Interviewer: The target is a three-helix bundle dimerization domain-containing protein from Amycolatopsis.

Target sequence: MTDAHTIGDISSGQLEGRLAALTDRLARSYPAVPPDTVIRLVLNESGRFTYARVRSFVHILVERAARKQLDQRLTRS

Starting minibinder: SLLSRIVKEGEVLDFVEYPEEGAYALQLKVKSSSGKPVIVDIFWDDDGKVLGMVAFEDGEIYEFNTENLSLSEEDLRIIRKKADAHNQ

All structures and binding effects here are predictions, with no binder made or tested.

The first round is F43L/I61L. Binder F43 packs against target F57, I60 and L61, and binder I61 against target I10. What happens?

Designer: Predicted affinity rises, making this the reference. L43 keeps all three partners, while binder L61 only grazes target Q14 and R18. Leucine may fit the hydrophobic patch better, but either mutation could be responsible.

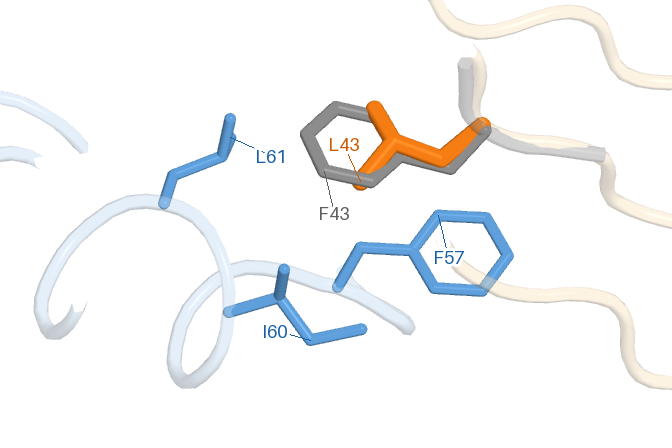
F43L beside target F57, I60 and L61, with the old side chain gray, the new one orange and target residues blue. Here and below, any dashes link polar atoms that lie close in one sampled model; the text counts only contacts that most of the models share.

Interviewer: Next is L43E/D45N. L43 occupies that patch, and binder D45 brushes target R64.

Designer: Predicted affinity falls sharply, and no reliable binding arrangement emerges. Burying a charge among hydrophobic side chains is the likely cost.

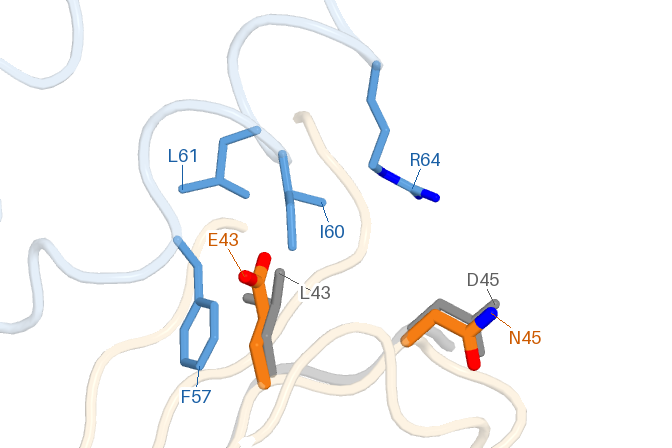
L43E/D45N with target F57, I60, L61 and R64.

Interviewer: And E21K? Binder E21 forms a salt bridge with target R48, rests on target F49 and L61, and hydrogen-bonds through its backbone to target R64.

Designer: It is predicted to be harmful. Lysine keeps the backbone bond and F49 contact, but probably repels R48.

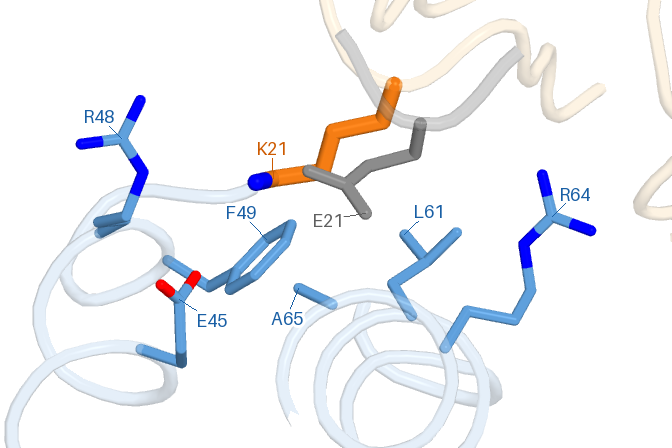
E21K with target R48, F49, L61 and R64.

Interviewer: What about E20A/I39S? Binder E20 also pairs with target R48, and I39 lies against target I7 and G8.

Designer: The pair is predicted to be harmless, with no gain, so the reference stays. The salt bridge goes, S39 touches only I7, and binder Q27 loses its hydrogen bond to G8. Perhaps E21 suffices for R48.

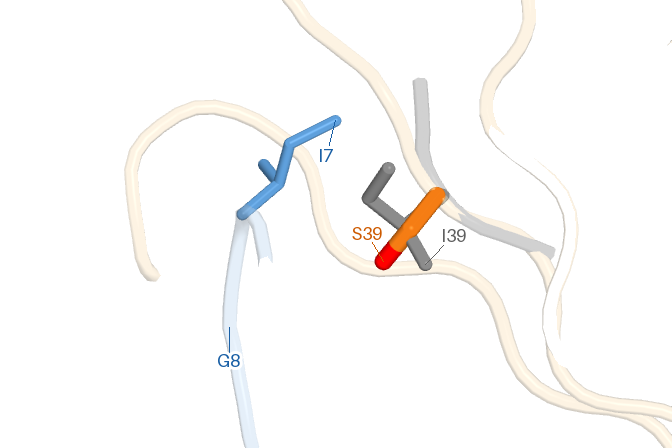
I39S with target I7 and G8.

Interviewer: In F15V/E63I, binder F15 skims target R53, and E63 has a salt bridge to target R18.

Designer: This is predicted to diminish binding. V15 makes a backbone hydrogen bond to R53, but I63 hardly reaches R18. The lost charge pair may outweigh the gain.

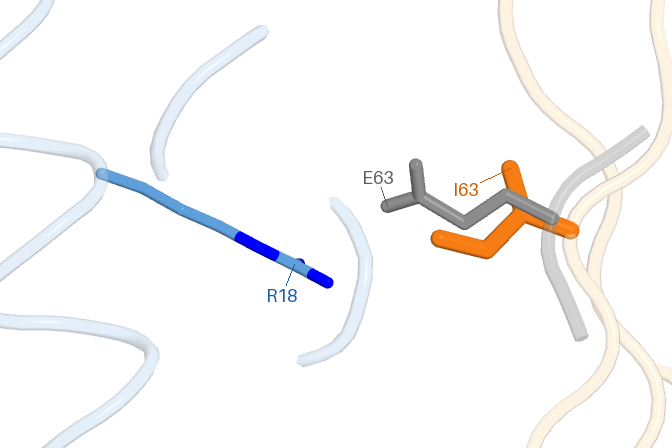
E63I with target R18.

Interviewer: How about V54I/F56Y? Binder V54 contacts target F57, and binder F56 covers target G8 and D9.

Designer: Predicted affinity falls. Both keep their partners, and I54 adds target S56, while binder D41 stops packing against that serine. Crowding is possible, but the contacts give no clear explanation.

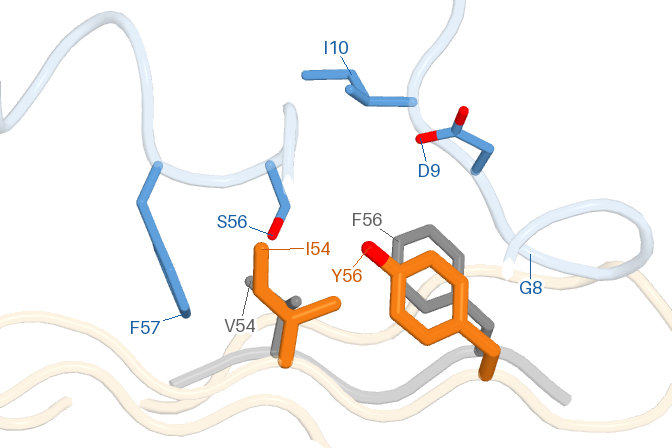
V54I/F56Y with target G8, D9, S56 and F57.

Interviewer: Then Y18Q/F56Y. Binder Y18 sits against target F49 and L61, with binder F56 placed as before.

Designer: It is predicted to be very harmful, leaving no dependable pose. F56Y did less damage in the previous pairing, so I suspect the loss of Y18's ring from a hydrophobic surface.

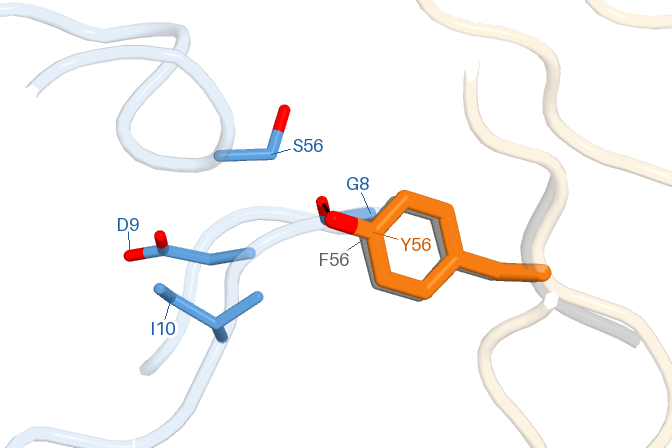
F56Y with target G8, D9 and I10.

Interviewer: What does E21D do? It shortens the binder acid that meets target R48, F49, L61 and R64.

Designer: It is predicted to boost binding and becomes the reference. D21 keeps the salt bridge and backbone bond but leaves F49 and L61. Binder Y18 gains a hydrogen bond to the backbone of target V54, perhaps because the shorter acid lets it settle.

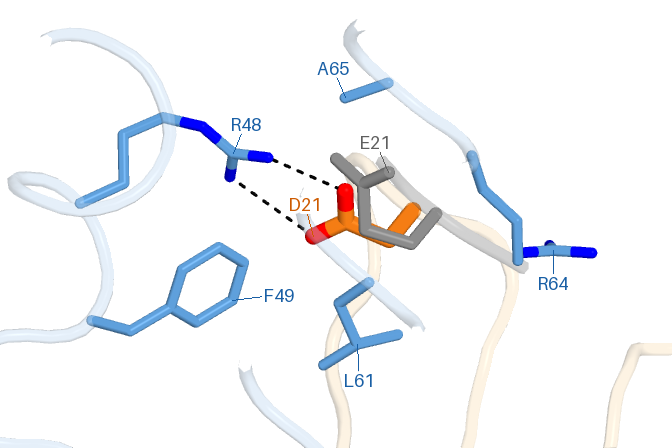
E21D with target R48, F49, L61 and R64.

Interviewer: Now D21E/D41E. Binder D21 holds target R48 and R64. D41 packs against target V54, S56 and F57, and hydrogen-bonds to S56.

Designer: Predicted affinity drops. E41 keeps the serine bond, but binder Y18 and Q27 lose their bonds to the target backbone. Undoing E21D could account for the decline.

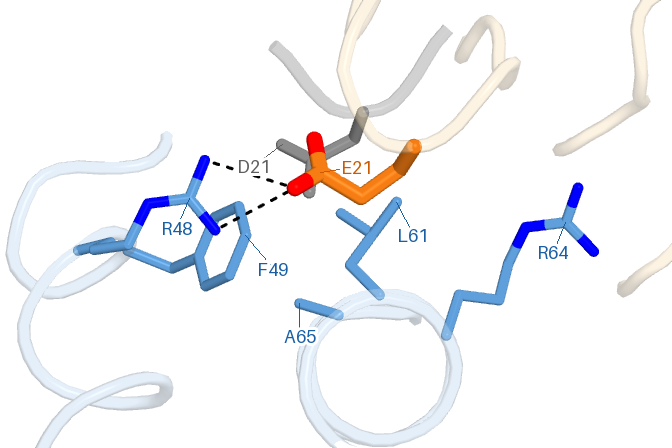
D21E with target R48, F49, L61 and R64.

Interviewer: And D41F alone, at that same site beside target S56?

Designer: The mutation is predicted to be harmful. The ring contacts target V54 and F57 but cannot hydrogen-bond to S56, and binder D14, Y18 and A25 each lose a contact. Its bulk probably disturbs the fit.

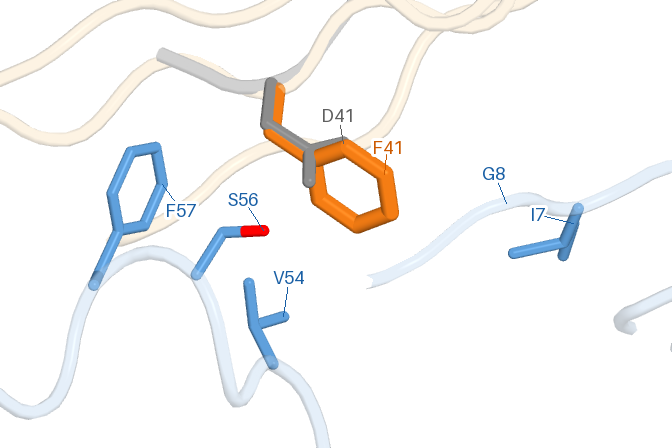
D41F with target V54, S56 and F57.

Interviewer: L43A/E63G changes the binder leucine on target F57, I60 and L61, and the acid paired with target R18.

Designer: Predicted affinity falls steeply. A43 reaches only F57, and G63 makes no lasting contact. Lost hydrophobic packing and the missing salt bridge may both contribute.

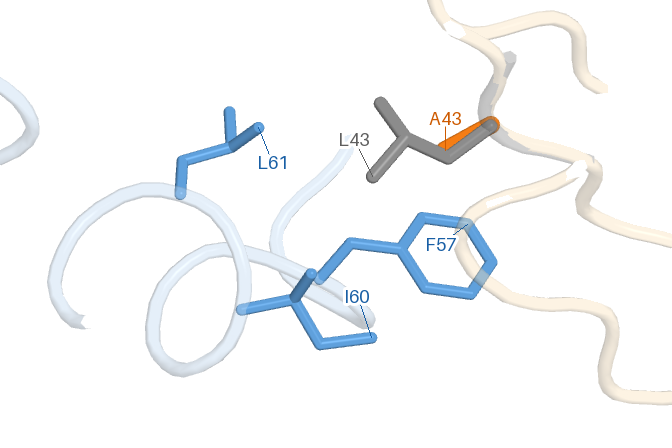
L43A with target F57, I60 and L61.

Interviewer: What of D41Y/F56Y? Binder D41 bonds to target S56, and binder F56 now spans target G8, D9 and I10.

Designer: Together they are predicted to diminish binding. Y41 bonds to the backbone of target I7 instead of S56, Y56 keeps only G8, and binder Y18 and Q27 lose their hydrogen bonds. Again, a ring at 41 may be too large.

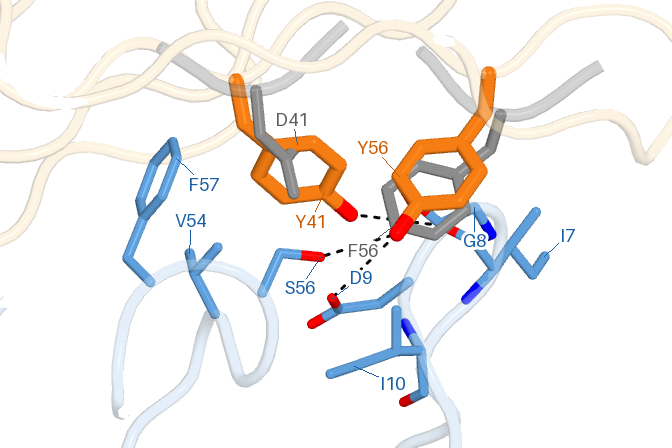
D41Y/F56Y with target I7, G8, S56 and F57.

Interviewer: D41E/F56N replaces those same two residues, with the same starting contacts.

Designer: Predicted affinity is about unchanged, and the reference stands. E41 retains the S56 bond, and both new residues touch target I7. That may offset losing the phenylalanine's packing.

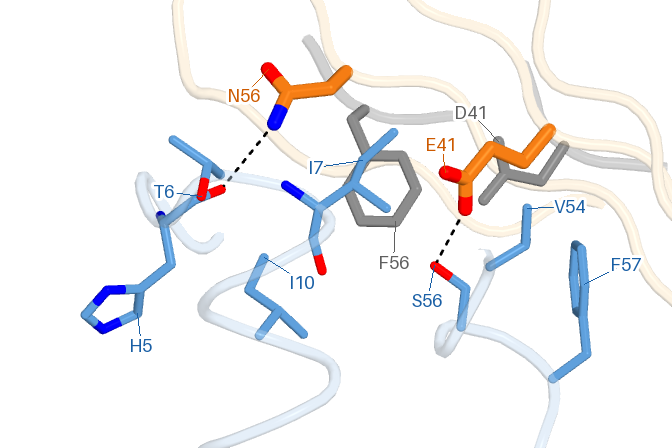
D41E/F56N with target I7, S56 and F57.

Interviewer: Next, G22W/D41T. Binder G22 scarcely meets target R64, and D41 lies on target V54, S56 and F57.

Designer: This is predicted to be harmful. Tryptophan adds no real contact, T41 keeps only F57, and binder D14 and V16 stop packing on target R53. The missing S56 bond is one plausible cause.

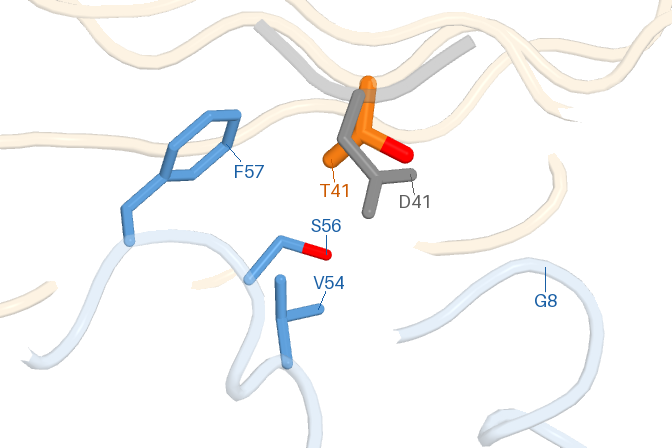
D41T with target V54, S56 and F57.

Interviewer: And D21Y/L43I? Binder D21 pairs with target R48, and L43 covers target F57, I60 and L61.

Designer: Predicted affinity plunges. Y21 hydrogen-bonds to target E45 and R48 and packs against target F49, L61 and A65, while I43 keeps the leucine's partners. Yet D21's salt bridge and Y18's hydrogen bond disappear. Extra contacts apparently cannot compensate, though isoleucine's shape could also matter.

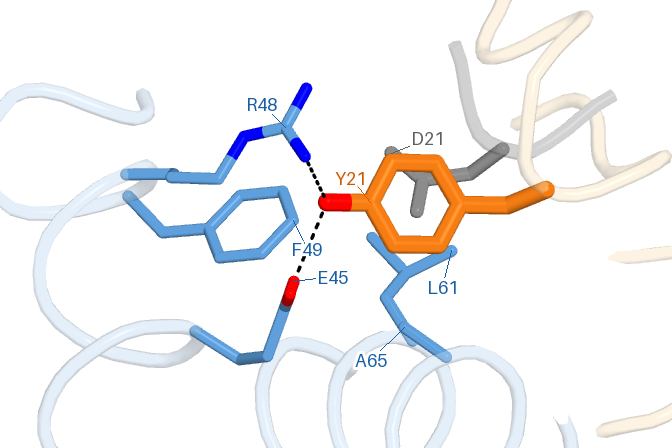
D21Y with target E45, R48, F49, L61 and A65.

Interviewer: What about D14E/D41N? Binder D14 packs and forms a salt bridge with target R53, and D41 bonds to target S56.

Designer: The pair is predicted to be helpful and becomes the reference. E14 keeps R53 and also reaches target V54. N41 retains the S56 bond and adds one to the backbone of target G8, plausibly because its amide can donate hydrogen bonds. Neither mutation can take sole credit.

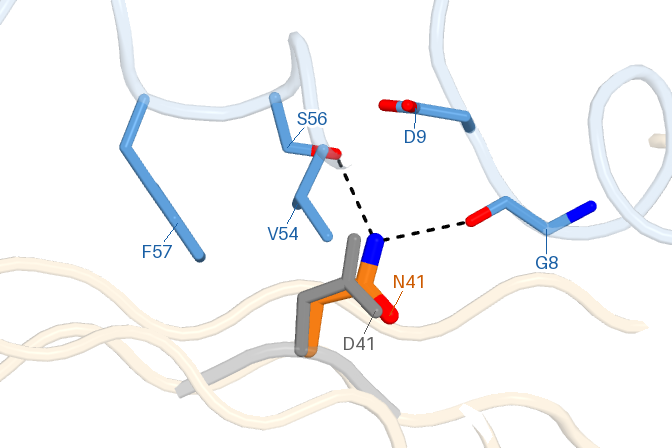
D41N with target G8, S56 and F57.

Interviewer: Which design comes out best?

Designer: That one, carrying D14E/E21D/D41N/F43L/I61L. Its predicted affinity is far above the start's, with a confidently modelled interface.

Final sequence: SLLSRIVKEGEVLEFVEYPEDGAYALQLKVKSSSGKPVIVNILWDDDGKVLGMVAFEDGELYEFNTENLSLSEEDLRIIRKKADAHNQ

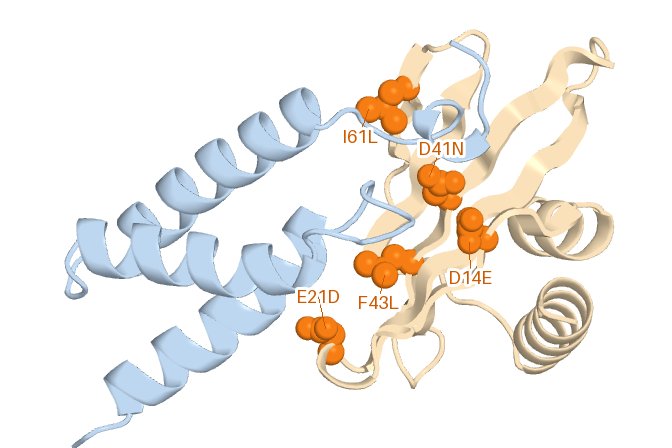
The final complex, with the target pale blue, the binder pale orange and side chains that differ from the start as orange spheres.

Interviewer: So what does this target want from a binder?

Designer: The predictions favor hydrophobic cover on its helical patch: leucine at binder 43 against target F57, I60 and L61, and tyrosine at binder 18 against target F49 and L61. They favor acids facing its arginines, with binder E14 at R53, D21 at R48 and E63 at R18. At binder 41, they favor a compact polar residue that bonds to target S56, such as asparagine. Binder 20 and 39 look more tolerant, and 56 may be too.

They argue against lysine at binder 21 and aromatic rings at 41. Judging from paired mutations, they also discourage a charged or tiny residue at 43, removing the ring at 18, tyrosine at 21 or 56, and losing the acid at 63.